The target was a bacterial NlpC/P60 domain-containing protein.

Target sequence: MTPEKRAEVVAEARTWLRTPYHHLAKVKGAGVDCVQLIIAIYAKCGVIDDFEPEFYRPDWHLHRTEEKYLNGVKRLAKQIPVEEALPGDFALFRFGHCASHGAIITEWPRIVHALMGIGVIESSIHEAEVRGRLDSVWRIE

Starting minibinder sequence: NPVTFEEAVELLKEMVGKDDPAMEWIVMMRYADFPDDGLDVNTDPEVIEELLEKAKEDYLEFAARR

Here is the predicted structure of the unmutated complex.
Amino acid sequence: MTPEKRAEVVAEARTWLRTPYHHLAKVKGAGVDCVQLIIAIYAKCGVIDDFEPEFYRPDWHLHRTEEKYLNGVKRLAKQIPVEEALPGDFALFRFGHCASHGAIITEWPRIVHALMGIGVIESSIHEAEVRGRLDSVWRIE
Amino acid sequence: NPVTFEEAVELLKEMVGKDDPAMEWIVMMRYADFPDDGLDVNTDPEVIEELLEKAKEDYLEFAARR
Repeated sequence: MTPEKRAEVVAEARTWLRTPYHHLAKVKGAGVDCVQLIIAIYAKCGVIDDFEPEFYRPDWHLHRTEEKYLNGVKRLAKQIPVEEALPGDFALFRFGHCASHGAIITEWPRIVHALMGIGVIESSIHEAEVRGRLDSVWRIE
Repeated sequence: NPVTFEEAVELLKEMVGKDDPAMEWIVMMRYADFPDDGLDVNTDPEVIEELLEKAKEDYLEFAARR
């Protein structure tokens, strides 16, 4: 991604702020979950083709035995060193033994993500809602 | 005697004295750290008490920032 495309991704991510959390939804202002948010942002910016992910349970974060989170997006991405994170990359967070939450990086260490009971917020990886859970950073070229 | 995720959220609401939907995320974070079956959380009151104390600390930090 060019710096201009990265800025586009960050700007698109911020247009989702205050969207309520709804499982499997992808409707700005009305409802979205953490998987669909990432797909929607990248698809809108032309970074990926739009797609519908496979079904996953509402209690996804409690089912931590399989590494399936965001496979459709990860297939198009490569893992990068955390210290090389740039705006427009995405971060995965560990709950238990596998990554089961994701966010768009806006300006490291700040992220945009959708959280159950909260909705879409911009926060930091150092704040209570994900502190200590950073697993990996990923980049789509 | 298991304590379900939903019951843990209700207990946190009682401990804090507030009904805040954000508590669902906070409790979920702590529930996800248990073994795959979750049985230890559901049967061990000391583990549940520690989970709820950590969840309360996290919630109060989140709420103060909001």

All structures here were computed, and the effects on binding are estimates drawn from them, untested by experiment.

With binder Ala22 changed to Val, the modelled complex seemed far more loosely bound, and the starting design remained the parent. Ala22, in helix 2, had rested against target Ile118 and made a backbone-to-backbone hydrogen bond with Gly117. The variant could not be placed reliably, so the cause was unclear, though such a close approach may leave little room for added hydrophobic bulk.

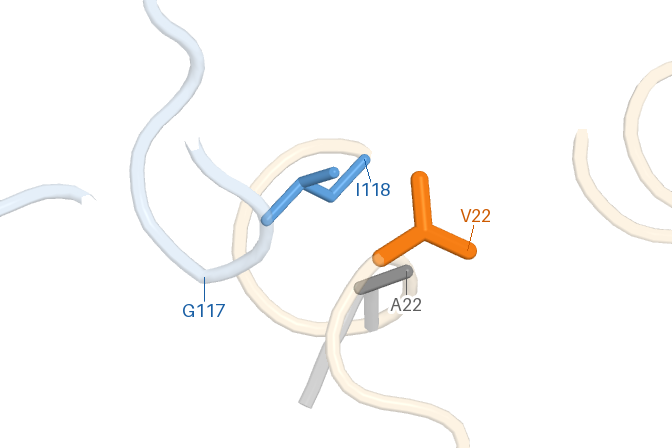
Binder Ala22 to Val, with the old side chain in gray, the new one in orange, and target Gly117 and Ile118 in blue. Throughout, dashed lines are the polar contacts of just the one model drawn; the text follows the consensus of the predictions, so the two can differ.

Changing Ala32 to Gly, further along binder helix 2, was computed to be negative for binding and was dropped. Alanine had packed against target Phe95 and hydrogen-bonded to the Gly96 backbone, whereas glycine only grazed Gly96 and Arg133. Losing the methyl group probably cost both packing and helix stability.

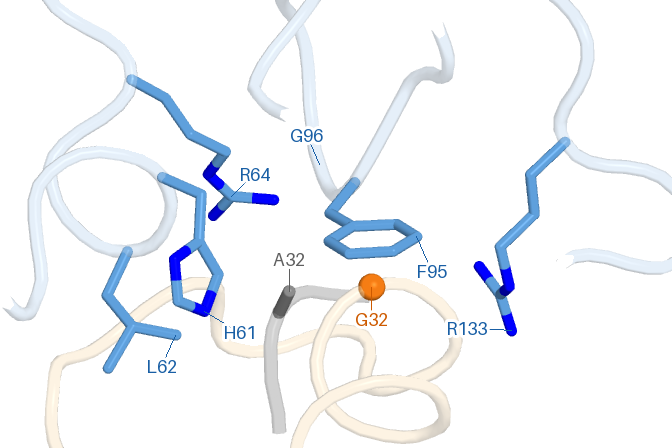
Binder Ala32 to Gly, near target Phe95, Gly96 and Arg133.

The Trp25 to Ile variant's predicted affinity sank far below the parent's. This helix 2 tryptophan had lain among target His61, Phe95, His101, Leu115, Met116, Ile118 and Glu129, with a hydrogen bond to the Glu129 backbone. No dependable complex emerged with isoleucine, which was presumably too short to span that pocket.

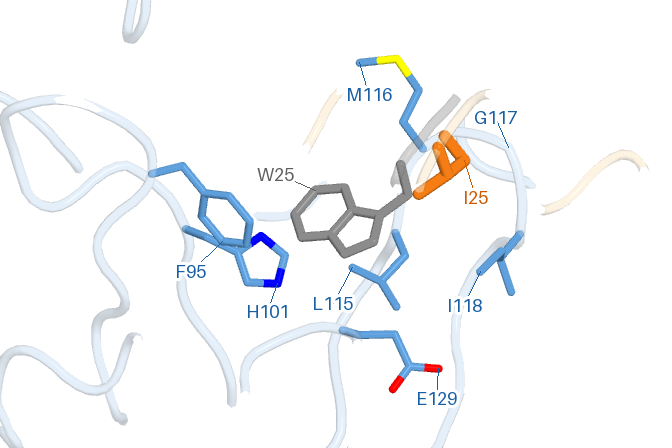
Binder Trp25 to Ile, among target Phe95, His101, Leu115 and Ile118.

With Trp25 changed to Phe, the binder was predicted to hold the target far less firmly, and its placement was uncertain. Phenylalanine is aromatic but lacks the indole's breadth and its NH donor, suggesting that a flat ring alone was insufficient here.

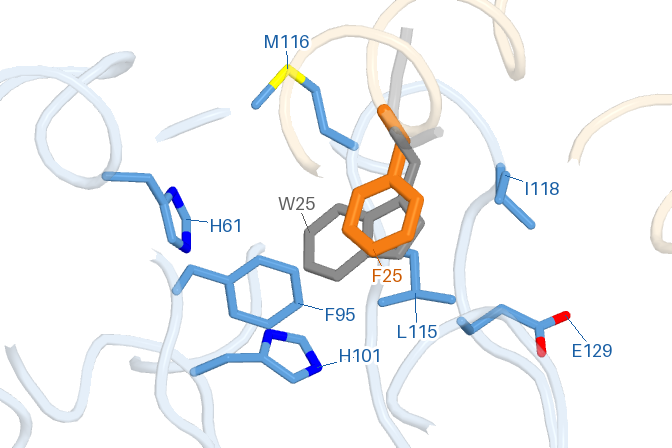
Binder Trp25 to Phe, with target Phe95, Met116 and Glu129.

Trp25 to Asn gave what was expected to be a much poorer binder than the parent, again without a trustworthy binding mode. Asparagine can donate a hydrogen bond but offers little nonpolar surface. The pocket seemed to need the whole indole, and tryptophan stayed.

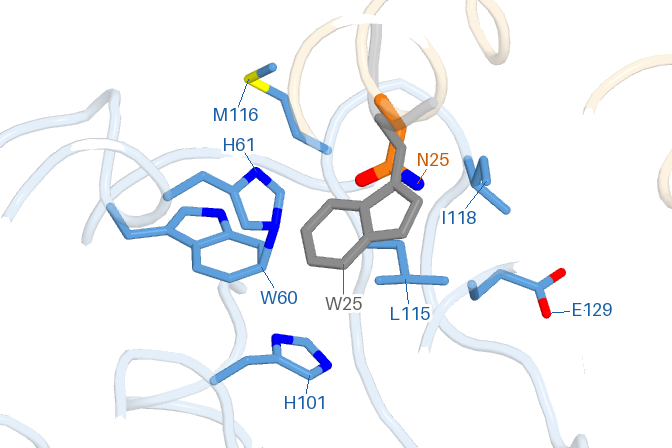
Binder Trp25 to Asn, with target His61, His101, Leu115 and Glu129.

Met29 to Arg, in binder helix 2, greatly weakened predicted binding and was discarded. Methionine had lain against target Phe95, Ala128 and Glu129, its backbone hydrogen-bonded to Arg133. The variant's position was unresolved, but a positive charge would plausibly be unwelcome between a hydrophobic ring and another arginine.

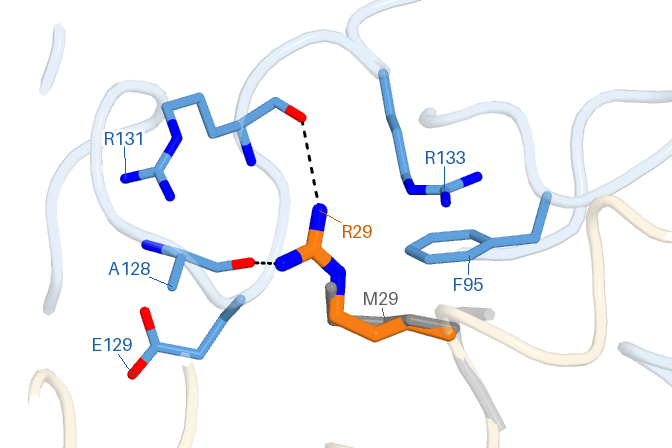
Binder Met29 to Arg, beside target Phe95, Ala128, Glu129 and Arg133.

With binder Arg30 changed to His, the modelled complex seemed more tightly bound, and this variant became the parent. The helix 2 arginine had put its positive charge close to target Arg133, which the shorter, mostly neutral histidine merely brushed. Relief of repulsion was the likely benefit, perhaps helped by new packing between binder Asp36 and target Arg64.

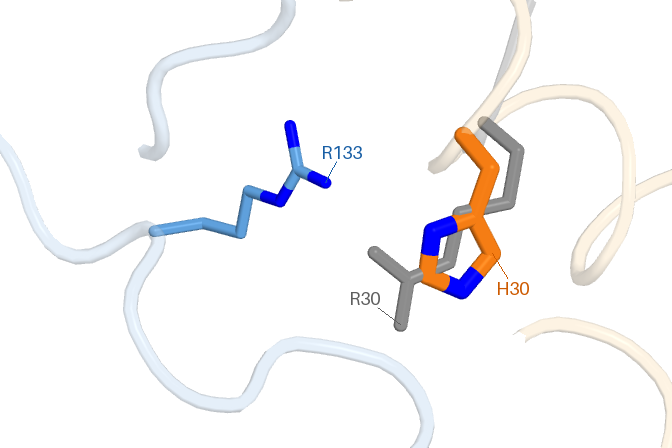
Binder Arg30 to His, opposite target Arg133.

Against this new parent, Asp36 to Asn in binder helix 2 was computed to be roughly neutral and was not kept. Aspartate's packing and salt bridge with target Arg64 gave way to a hydrogen bond to the same residue. A neutral amide apparently served about as well as the charge.

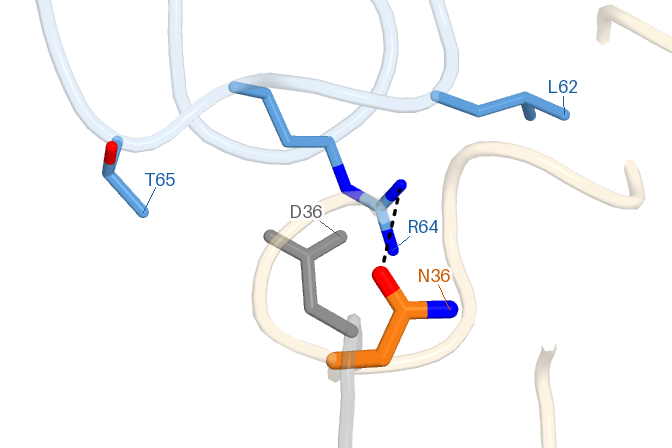
Binder Asp36 to Asn, near target Leu62, Arg64 and Thr65.

The Phe34 to Asp variant's predicted affinity fell far below the parent's. In binder helix 2, Phe34 had only skimmed target Arg64, and aspartate made no lasting contact, so the direct contacts explained little. Elsewhere, binder Asp36 and Glu61 lost their packing against target Arg64 and Ala128 respectively, while binder Phe5 and Ala32 gained contacts. The ring may have supported the binder's own fold, and it was retained.

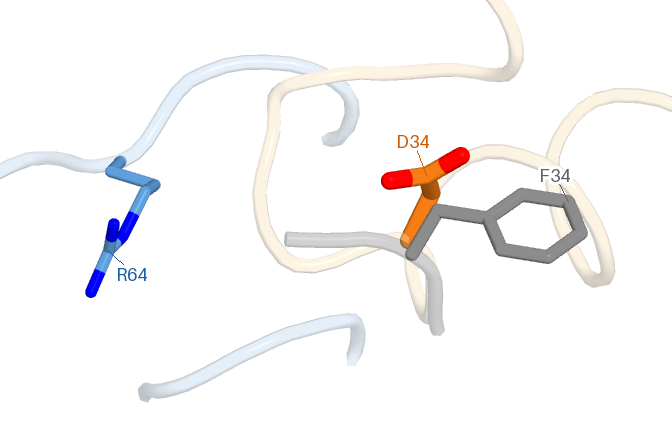
Binder Phe34 to Asp, with target Arg64.

With Ile26 changed to Phe, the binder was predicted to hold the target more firmly, and the change joined His30 in the parent. Isoleucine had made no consistent contact from this helix 2 position, but phenylalanine reached target Ala128 and Glu129. The longer, flat side chain probably extended the packed surface beside binder Trp25. Binder Phe5 also came against target Met116.

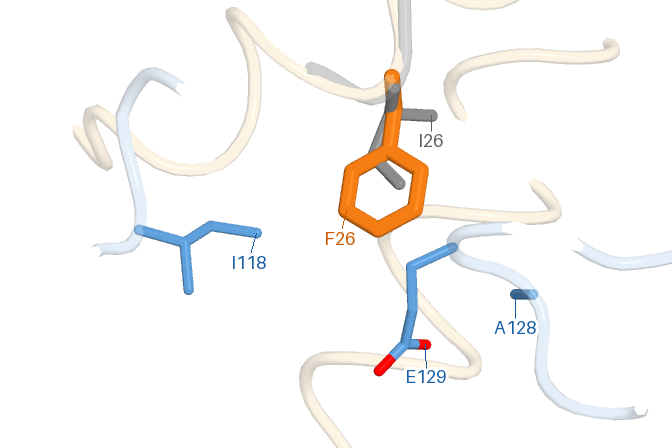
Binder Ile26 to Phe, near target Ile118, Ala128 and Glu129.

Asp36 to Gln gave a binder expected to be on par with the parent, and was set aside. Where aspartate had packed against target Arg64, glutamine just brushed His63. Binder Phe5 and Trp25 also lost packing with target Met116 and Glu129 respectively. As with asparagine, the negative charge seemed dispensable.

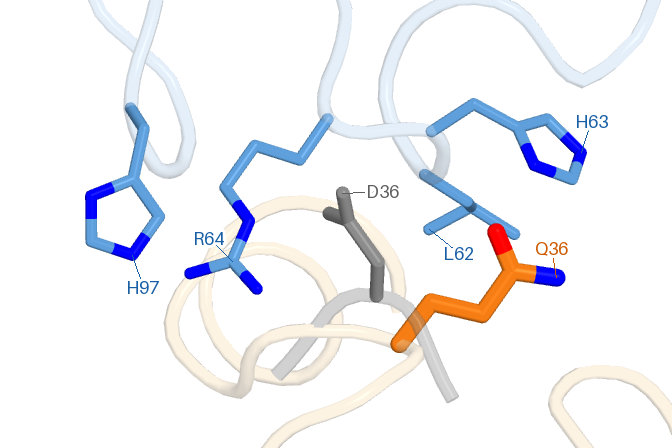
Binder Asp36 to Gln, beside target His63, Arg64 and His97.

Met28 to Tyr, in binder helix 2, left predicted binding about as it was and was not adopted. Tyrosine kept methionine's contacts with target His61 and Met116, adding packing against Phe95 and a hydrogen bond to Ser100. Binder Met29, Ala32 and Pro35 gained contacts too. The richer interface did not explain the flat result, although taking a hydroxyl out of water can cost as much as its new bond returns.

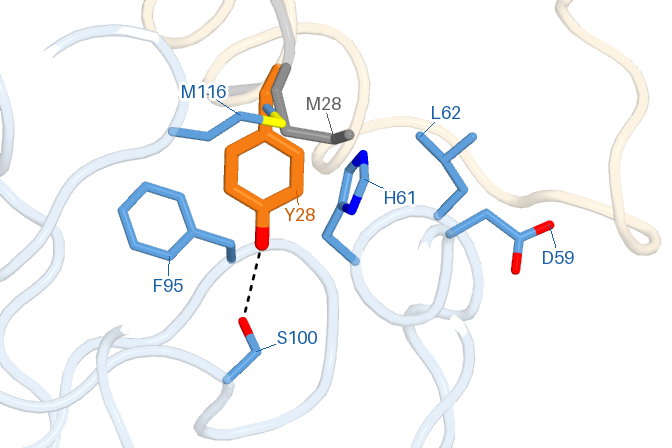
Binder Met28 to Tyr, among target His61, Phe95, Ser100 and Met116.

With binder Ala22 changed to Thr, the modelled complex seemed about as tightly bound, and the parent stood. Threonine still met target Ile118, but the hydrogen bond to Gly117 disappeared. Binder Pro21 and Phe5 lost packing, while binder Glu24 and Phe26 picked up target Met116 and Ile118 respectively, possibly in compensation. Threonine is close to valine in shape, so branching alone could not explain valine's result; polarity or the different parent may have mattered.

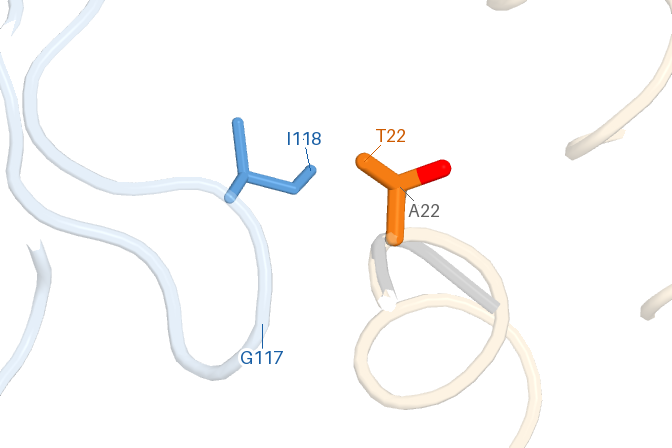
Binder Ala22 to Thr, with target Gly117 and Ile118.

Binder Ala22 to Leu was computed to be strongly negative for binding and was rejected. Like threonine, leucine kept target Ile118 and lost the Gly117 hydrogen bond, so that loss alone was not the explanation. Among other shifts, binder Trp25 came away from target Ile118, while binder Phe62 reached target Ile121. The larger hydrophobic side chain may have disturbed the seating of the tryptophan.

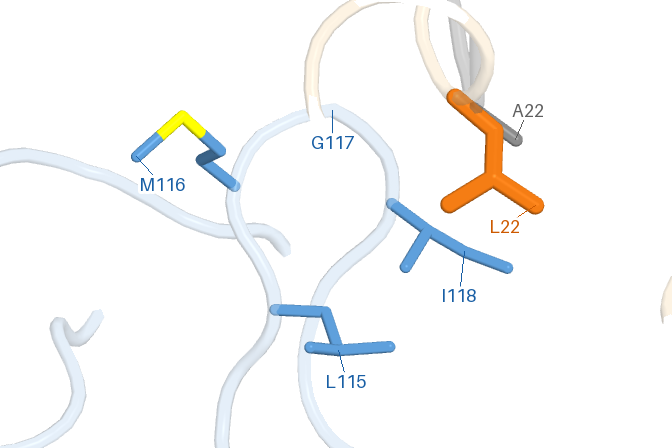
Binder Ala22 to Leu, beside target Leu115, Met116, Gly117 and Ile118.

The Pro35 to Lys variant's predicted affinity rose above the parent's, and the change was carried forward. Proline, late in binder helix 2, had no stable target contact in the parent, whereas lysine hydrogen-bonded to the backbone of target Leu62. Binder Asp36 now packed against target Gly96 and bonded to the His97 backbone. Binder Glu24 replaced Phe5 against target Met116, and binder Met29 lost its backbone bond to target Arg133. The gain could have come from lysine's own bond, from releasing proline's constraint on the backbone, or from both.

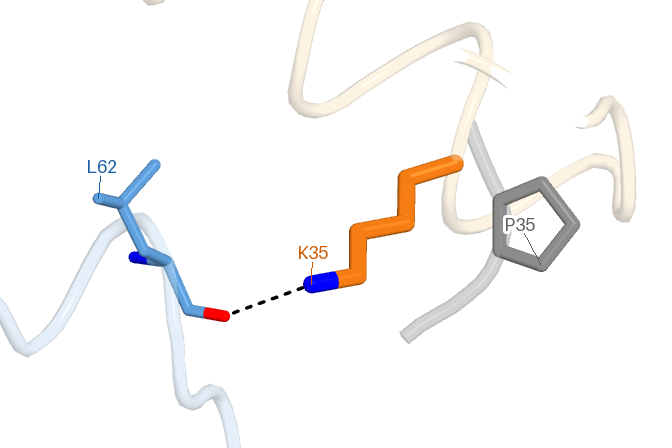
Binder Pro35 to Lys, with target Leu62.

With Phe5 changed to Leu in helix 1, the binder was predicted to hold the target about as firmly, and the parent was retained. The ring had rested on target Leu62, which leucine scarcely reached, and binder Met28 lost its packing against target Met116. These contacts apparently contributed little.

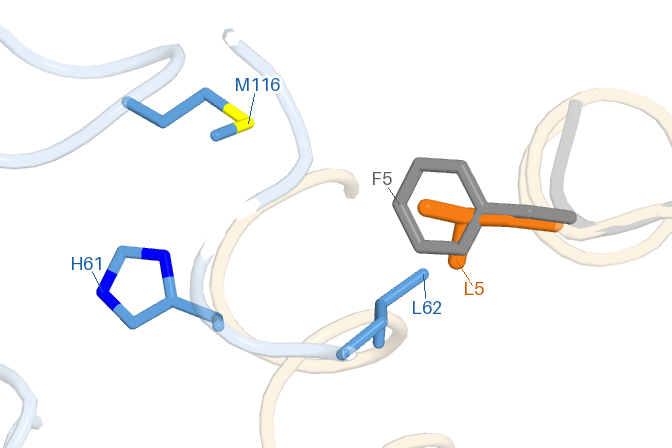
Binder Phe5 to Leu, near target His61, Leu62 and Met116.

Glu61 to Lys, in helix 3, gave a binder expected to match the parent, and was not taken up. Glutamate had packed against target Ala128 and formed a salt bridge with Arg131, while lysine set a positive charge near that arginine. The reversal may have been tolerated because water screens surface charges and a flexible side chain can turn away.

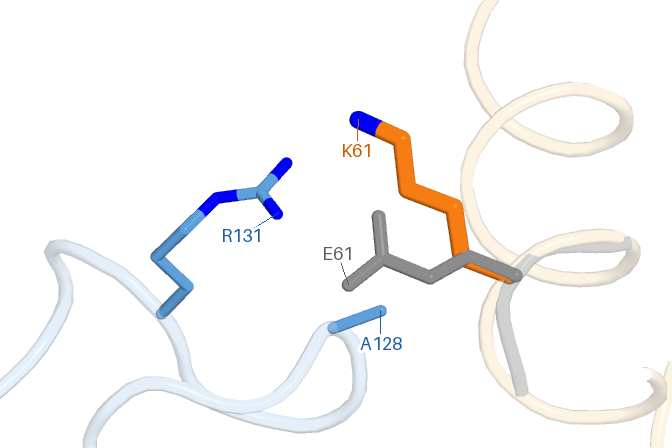
Binder Glu61 to Lys, opposite target Ala128 and Arg131.

Glu61 to Asn in the binder likewise left predicted binding essentially unchanged and was not kept. The short amide made only glancing contact with target Ala128 and Arg131. With negative, positive and neutral side chains faring alike, this salt bridge seemed to add little.

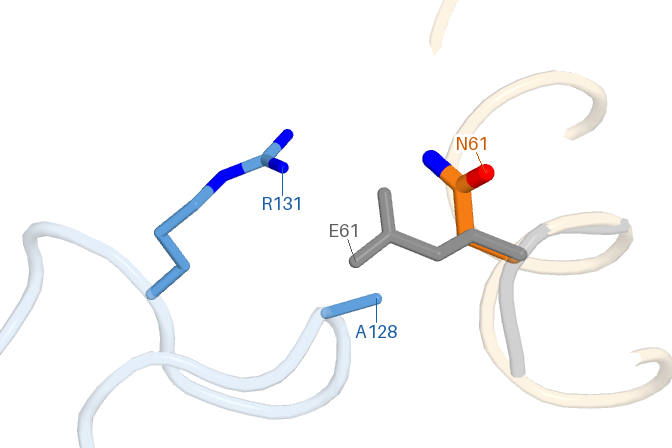
Binder Glu61 to Asn, with target Ala128 and Arg131.

The best design overall combined Arg30 to His, Ile26 to Phe and Pro35 to Lys. It was predicted to bind far better than the starting design, and its interface was modelled with confidence.

Final sequence: NPVTFEEAVELLKEMVGKDDPAMEWFVMMHYADFKDDGLDVNTDPEVIEELLEKAKEDYLEFAARR

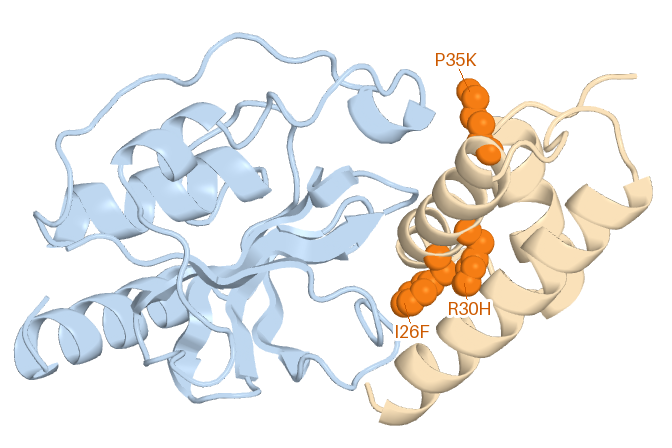
The whole final complex, with the target in pale blue, the binder in pale orange, and side chains that differ from the start as orange spheres.

The predictions favored a binder anchored by helix 2, with Trp25 in the pocket formed by target Phe95, His101, Leu115, Met116, Ile118 and Glu129. Around it they preferred phenylalanine at binder position 26 to reach target Ala128 and Glu129, methionine at 29 and alanine at 32 against target Phe95, and alanine or threonine at binder position 22. Histidine suited position 30 and lysine suited 35, while Phe34 was worth keeping despite its scant target contact. Binder Asp33, Asp58 and Arg65 formed salt bridges with the target, but their importance went untested.

The changes to avoid in the binder were smaller replacements for Trp25, valine or leucine at 22, glycine at 32, aspartate at 34, and arginine at 29 or 30, near target Arg133. Binder positions 5, 28, 36 and 61 tolerated the substitutions tried, with no clear predicted gain.